# Shaping a Helical Minibinder for Phosphoribosylpyrophosphate Synthetase

On this phosphoribosylpyrophosphate synthetase from Bacteroidota, the binder covers a patch of strands, helices and loops that mixes aromatic side chains and methionines with polar and charged groups. The 91-residue binder meets this surface mainly through its third helix, with its first helix alongside.

Target sequence: MTLNGYDTLVEASNDLRKRGFTARYELKGNKLENIETHKTYQPEDLQIVEYHRFEGKSNPADSAIIFALEMIGEEEKGTVIMNYSSEVNMDLFAFMDKVRIKPSVSD

Starting binder: SHEEAAEEILRGFFGVAEEFIRYIHAKGDKEELARKLESTIKKAEEELKKAEELLEKVTDERMKLALSMMIVTLEQMIYALKRRLEEVRAQ

Folding the sequences together gives this model.
Amino acid sequence: MTLNGYDTLVEASNDLRKRGFTARYELKGNKLENIETHKTYQPEDLQIVEYHRFEGKSNPADSAIIFALEMIGEEEKGTVIMNYSSEVNMDLFAFMDKVRIKPSVSD
Amino acid sequence: SHEEAAEEILRGFFGVAEEFIRYIHAKGDKEELARKLESTIKKAEEELKKAEELLEKVTDERMKLALSMMIVTLEQMIYALKRRLEEVRAQ
């Protein structure tokens, strides 16, 4: 499920944290790492609960997408951000393309 | 079909990504490099427009995610390429 009810990346990140997505992940090599515990995960360990895309209309460097992730079989939840850095995020693109989207039920 | 359109955009996207990697830090003849950067920017903007238009039409969640990630990545590449072009022209 895609949601874009936030005006900014900071707003989305803060609200997701309040909703329990407190872990923060970064791609290290070909694995996603929790930056606090240093545990690493493969795409099949995770599912995407929701994601939010932000346009960089005035400044494309502000373009971003934040993913809310759950661990399959564990209670850990967190976020990873695909945004502009000194390098284009092709490796993160490839990783996230393999992560399943959590099935949503038509409520 | 939307699937055919998405496949075409994906191919164009990876083509732009290959050119980005090749030219973003390249050195060489000022005029030749500027032309290559301009060409890559144009291609990226074309793929971005296609991706944005298709995203408005598709309903498949996996396809929406792929298009969303491509849009963000293309926007980032365009920004970086334009900054590099400015640097080259200022030399």
């Amino acid at each position: 499920m895609t949601l874009n009810g936030y005006d900014t990346l900071v707003e989305a990140s803060n609200d997701l944290r309040k909703r329990g997505f407190t872990a923060r992940y970064e791609l290290k090599g070909n694995k996603l790492e929790n930056i606090e515990t240093h545990k690493t995960y493969q795409p099949e360990d995770l599912q995407i609960v929701e994601y939010h895309r932000f346009e960089g209309k005035s400044n494309p460097a502000d373009s971003a997408i934040i993913f809310a992730l759950e661990m399959i079989g564990e209670e850990e939840k967190g976020t990873v951000i695909m945004n502009y850095s000194s390098e284009v995020n092709m490796d993160l693109f490839a990783f996230m393309d393999k992560v399943r989207i959590k099935p949503s039920v038509s409520d | 079909s939307h699937e055919e359109a998405a496949e075409e955009i994906l191919r164009g996207f990876f083509g732009v990504a290959e050119e980005f990697i090749r030219y973003i830090h390249a050195k060489g003849d000022k005029e030749e490099l500027a032309r290559k950067l301009e060409s890559t920017i144009k291609k990226a903007e074309e793929e971005l427009k296609k991706a944005e238009e298709l995203l408005e039409k598709v309903t498949d969640e996996r396809m929406k995610l792929a298009l969303s990630m491509m849009i963000v990545t293309l926007e980032q590449m365009i920004y970086a390429l334009k900054r590099r072009l400015e640097e080259v022209r200022a030399q």

All structures and outcomes here are computed, and none has been confirmed by experiment. Each mutant is built from and compared with the template, the best design so far. Residues belong to the binder unless identified as the target's.

## Polar positions along helix 3

The mutant with alanine in place of Glu61 and methionine in place of Glu75 is predicted to bind about as well as the template, which is kept. Glu61 only grazes the target. Met75 removes a like-charge pairing with target Glu55 but gives up a hydrogen bond to target Ser63, so gain and loss may cancel.

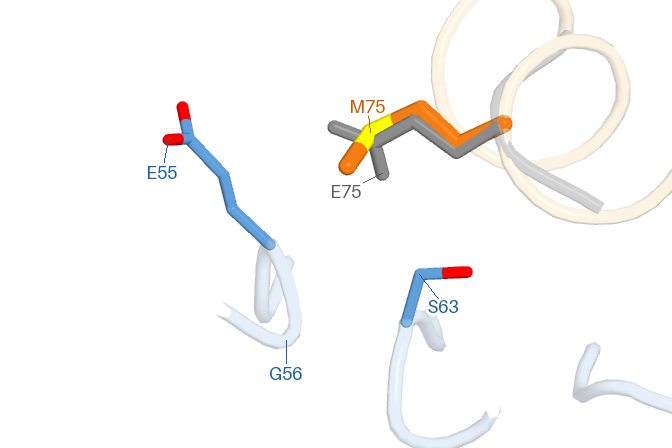
Methionine (orange) in place of Glu75 (gray), near target Glu55 and Ser63 (blue). Here and below, any dashes link polar atoms that lie close in one sampled model; the text goes by what most predictions agree on, which may be fewer bonds.

Tryptophan in place of Phe20, with glutamine in place of Glu75, is expected to make binding neither tighter nor looser. Gln75 keeps the hydrogen bond to target Ser63 and adds one to target Glu55, while Trp20 reaches target Glu87 as well as Val88. The contacts do not explain the lack of benefit, and neither mutation is retained.

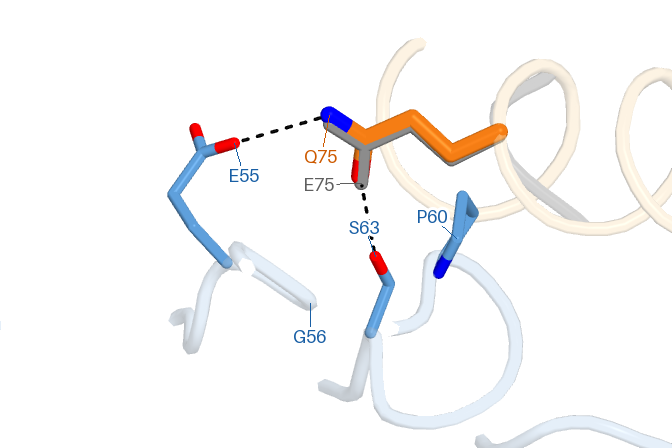
Glutamine in place of Glu75, near target Glu55, Pro60 and Ser63.

## Helix 3 across the strands, and its neighbors

Alanine in place of Leu65, with valine in place of Ile71, has the predicted consequence of greatly weakened binding. Leu65 rests against target Tyr51, Phe67 and Ile101, whereas the short alanine reaches only the tyrosine. Since Val71 still meets target Arg53, lost hydrophobic packing at position 65 is the likelier cause.

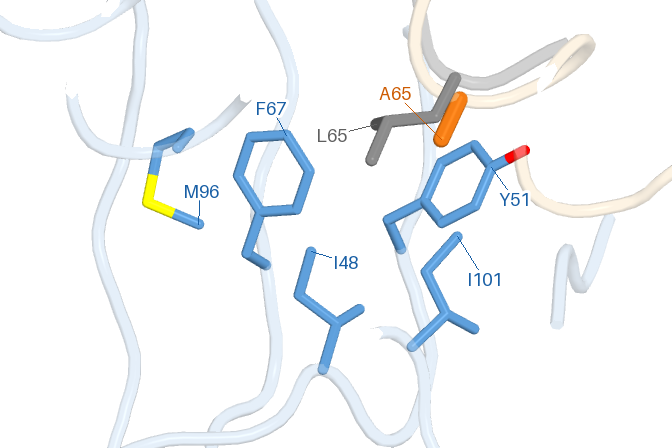
Alanine in place of Leu65, near target Tyr51, Phe67 and Ile101.

The mutant with lysine in place of Arg62 and asparagine in place of Leu65 shows much poorer predicted binding. Lysine preserves the hydrogen bonds to the backbone of target Asp97 and Val99. Asn65 keeps its backbone hydrogen bond to target Tyr51 but loses target Phe67, suggesting that a polar amide suits this greasy site badly.

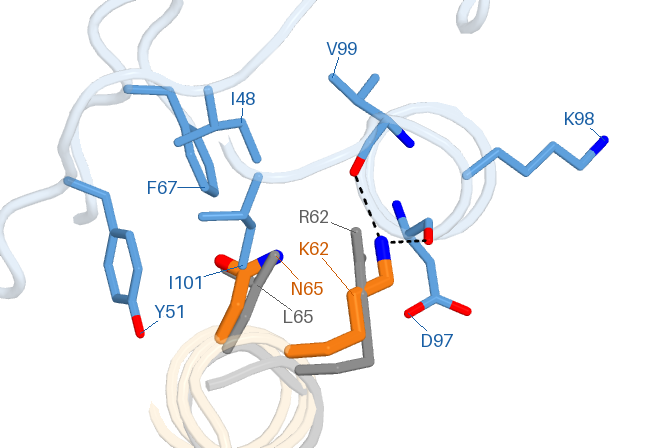
Lysine in place of Arg62 and asparagine in place of Leu65, near target Tyr51, Phe67, Asp97 and Val99.

The mutant with methionine in place of Ala17 and tryptophan in place of Lys64 is computed to bind far worse. Met17 still touches target Met90, and Trp64 gains packing against target Met1 and Tyr51. However, Phe13 loses target Met90, and Leu65 loses its hydrogen bond to target Tyr51. Either bulky newcomer may disturb how the helices sit.

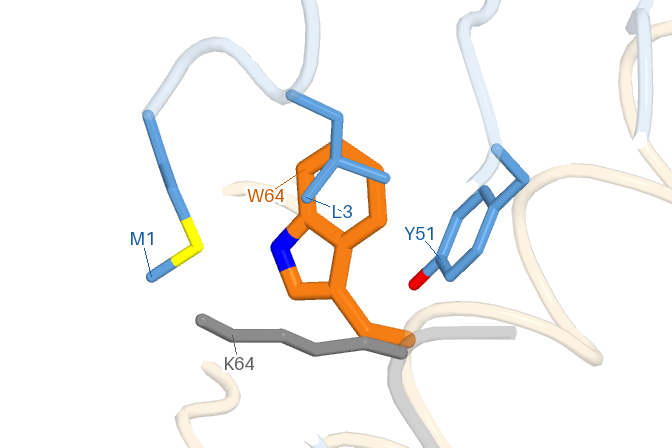
Tryptophan in place of Lys64, near target Met1, Leu3 and Tyr51.

Asparagine in place of Phe20, with aspartate in place of Glu61, leaves modelled binding about as tight as before. Asn20 largely gives up the contact with target Val88, and Asp61 stays peripheral, so neither position appears to contribute much. The starting design remains the template.

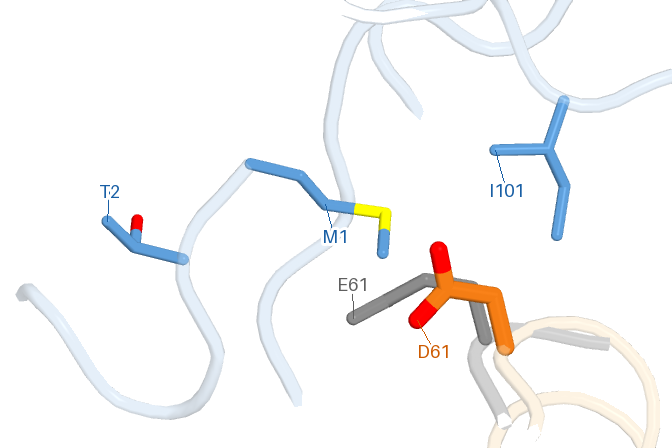
Aspartate in place of Glu61, near target Met1, Thr2 and Ile101.

## The middle of the interface

With histidine in place of Glu52 and threonine in place of Met69, the computed consequence is sharply weakened binding. Met69 spans target Phe67, Met82, Phe93, Met96 and Asp97; the shorter, branched threonine retains only target Met82 and Phe93. That loss probably outweighs any relief from removing the charge of Glu52 near target Glu55.

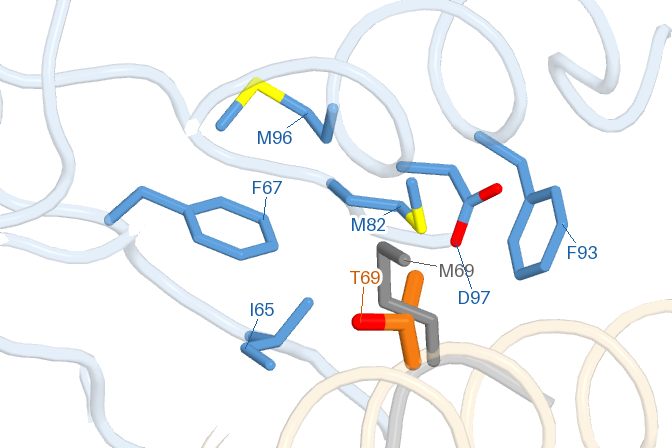
Threonine in place of Met69, near target Phe67, Met82, Phe93 and Met96.

The mutant with leucine in place of Ala66 and asparagine in place of Ser68 shows better predicted binding and becomes the template. Both original side chains scarcely reach the target. Leu66 now lies against target Phe93, while Asn68 packs against and hydrogen-bonds to target Tyr51 and Arg53. Each matches the chemistry opposite it, although their contributions cannot be separated here.

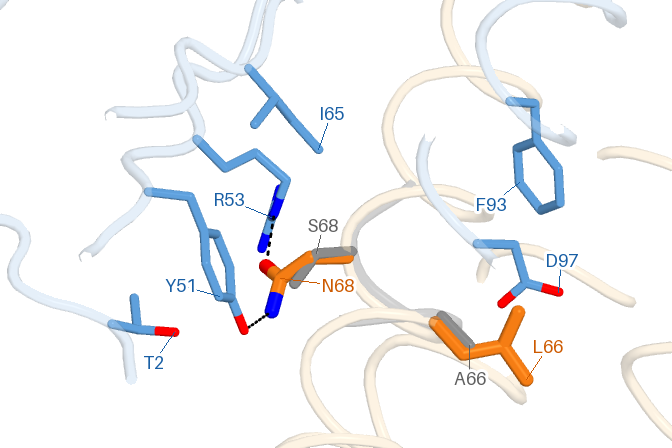
Leucine in place of Ala66 and asparagine in place of Ser68, near target Tyr51, Arg53 and Phe93.

The mutant with isoleucine in place of Thr73 and leucine in place of Gln76 is predicted to bind better, and both mutations join the template. Where threonine made only glancing contact, Ile73 nestles among target Met82, Asn89, Met90 and Phe93. Leu76 trades a hydrogen bond to the backbone of target Ser63 for packing against target Ala61 and Ser63. Elsewhere, Leu10 and Phe14 gain target Phe93, while contacts with target Val88 lapse. Greater nonpolar burial plausibly explains the pair's advantage.

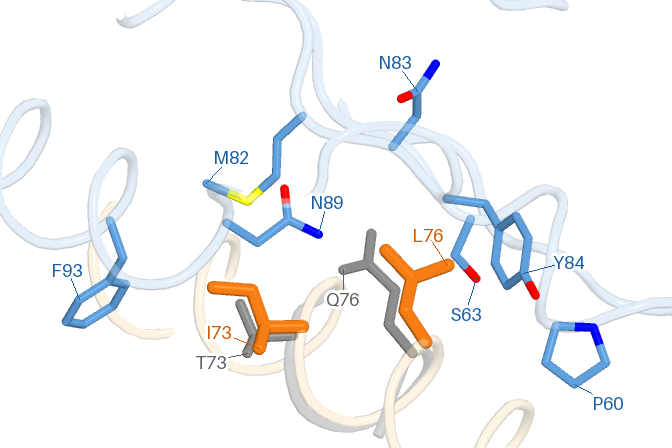
Isoleucine in place of Thr73 and leucine in place of Gln76, near target Ser63, Met82, Tyr84 and Phe93.

Arginine in place of Ala17, with serine in place of Met69, is expected to give a looser binder. Arg17 still meets target Met90, but Ser69 holds only target Phe93, losing target Phe67, Met96 and Asp97. This again suggests that position 69 needs length, though bulk at position 17 may share the blame.

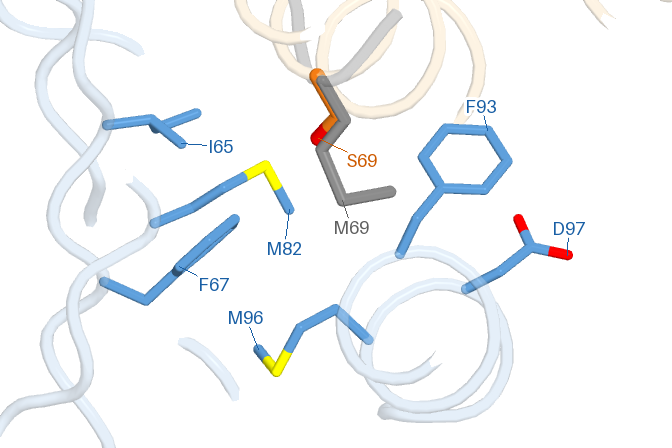
Serine in place of Met69, near target Phe67, Phe93 and Met96.

## The flanks of the interface

For asparagine in place of Phe14 and arginine in place of Leu66, the predicted result is preserved binding. Both positions lose their packing against target Phe93, and Asn14 only brushes target Met90. Arg66 and Arg62 now form salt bridges with target Asp97, which may compensate. The template is unchanged.

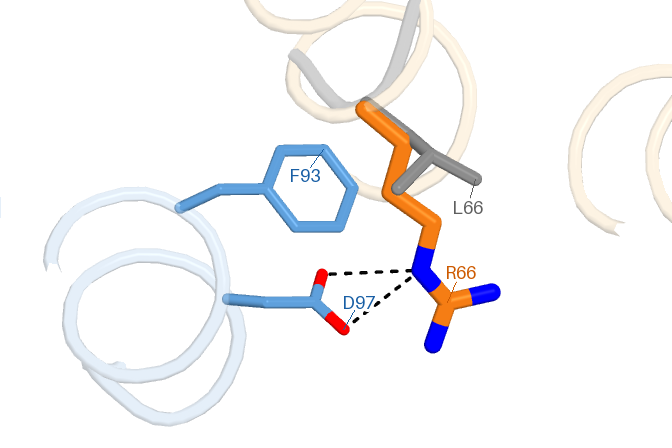
Arginine in place of Leu66, near target Phe93 and Asp97.

The mutant with serine in place of Glu75 and methionine in place of Arg83 shows essentially unchanged predicted binding and is set aside. Hydrogen bonds to target Ser63 and Tyr84 disappear, as does the like charge near target Glu55. These interactions seem either minor or mutually offsetting.

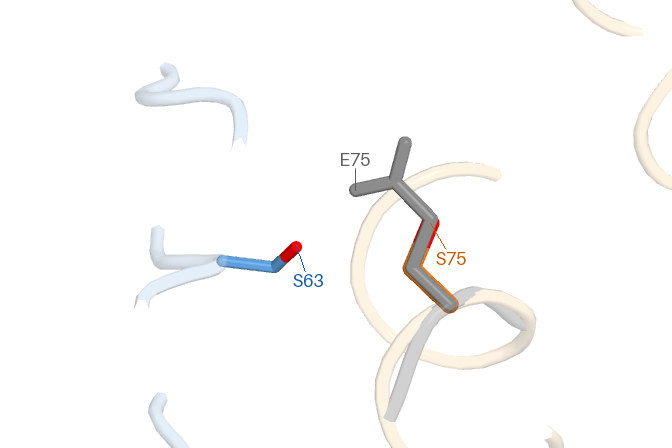
Serine in place of Glu75, near target Ser63.

The mutant with leucine in place of both Arg62 and Asn68 is computed to bind far worse. It cannot be placed reliably on the target, so its contacts are unknown. In the template, Arg62 hydrogen-bonds to the target backbone and Asn68 to target Arg53. Leucine side chains can do neither, which may account for the loss.

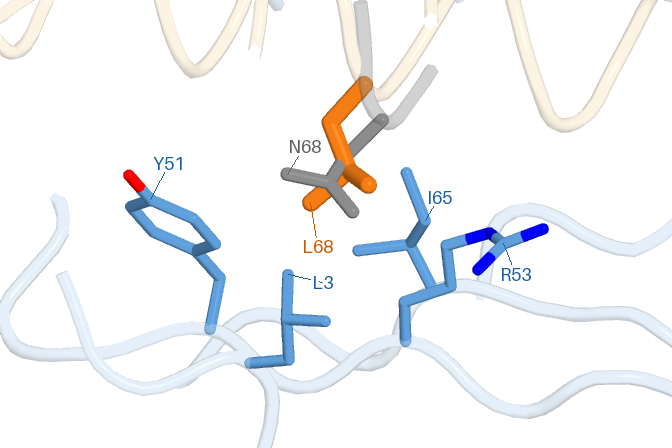
Leucine in place of Asn68, with target Tyr51, Arg53 and Ile65.

Asparagine in place of Phe14, with leucine in place of Glu61, is expected to leave binding neither tighter nor looser, so the template stands. Leu61 merely skims target Ile101. Asn14 again gives up packing against target Met90 and Phe93, this time without new salt bridges, suggesting that the ring of Phe14 is dispensable.

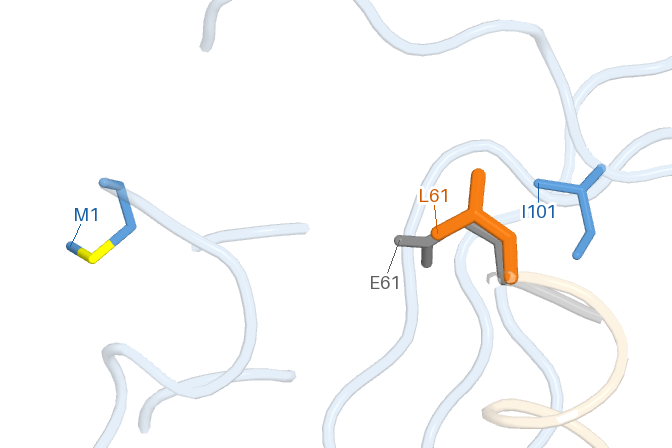
Leucine in place of Glu61, near target Met1 and Ile101.

Alanine in place of Glu61, with glutamate in place of Arg83, results in preserved computed binding, and neither is adopted. Ala61 hardly reaches the target, and Glu83 loses the hydrogen bond to target Tyr84. Tolerance of even a charge reversal implies that this bond matters little.

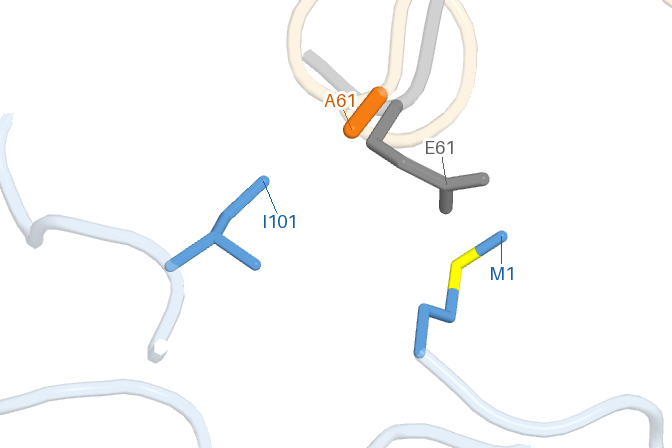
Alanine in place of Glu61, near target Met1 and Ile101.

The mutant with aspartate in place of Asn68 and phenylalanine in place of Leu76 shows about the same predicted binding and is not carried forward. Asp68 forms a salt bridge with target Arg53 and a hydrogen bond to target Tyr51. Phe76 gains target Asn89 but loses target Ala61. Each position keeps its polar or nonpolar character, which may explain the tolerance.

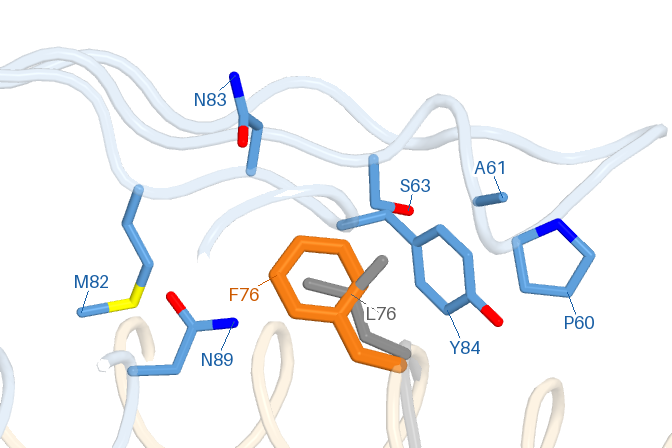
Phenylalanine in place of Leu76, near target Ala61, Ser63, Tyr84 and Asn89.

## The interface as a whole

The best design carries Leu66, Asn68, Ile73 and Leu76. It is predicted to bind better than the starting design, with a confidently modelled interface.

Final binder: SHEEAAEEILRGFFGVAEEFIRYIHAKGDKEELARKLESTIKKAEEELKKAEELLEKVTDERMKLLLNMMIVILELMIYALKRRLEEVRAQ

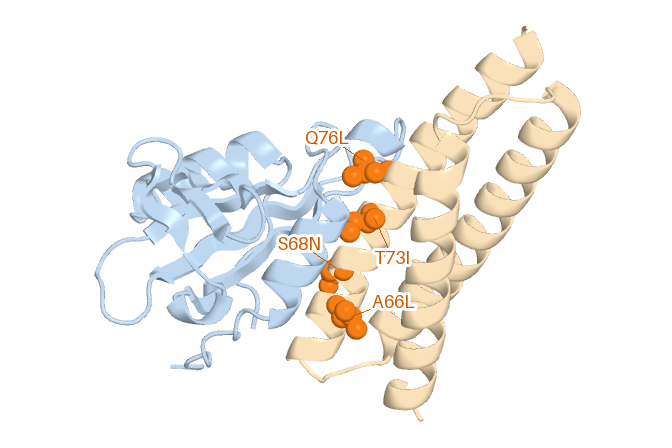
The final complex, with the target pale blue, the binder pale orange and the side chains that differ from the start as orange spheres.

Because the mutations come in pairs, the role of each position is an inference. The predictions favor a hydrophobic face on helix 3: leucine at 65 and a long methionine at 69 against target Phe67, isoleucine at 73 beside target Phe93, and leucine or phenylalanine at 76 against target Tyr84. Alongside it, they favor a hydrogen-bond donor such as arginine at 62, and asparagine or aspartate at 68 facing target Tyr51 and Arg53. Position 66 accepts leucine or arginine, while binder positions 14, 20, 61, 75 and 83 tolerate the replacements tried.

The predictions disfavor short or polar side chains at 65 and 69, making both 62 and 68 nonpolar, and adding bulk at 17 and 64 together.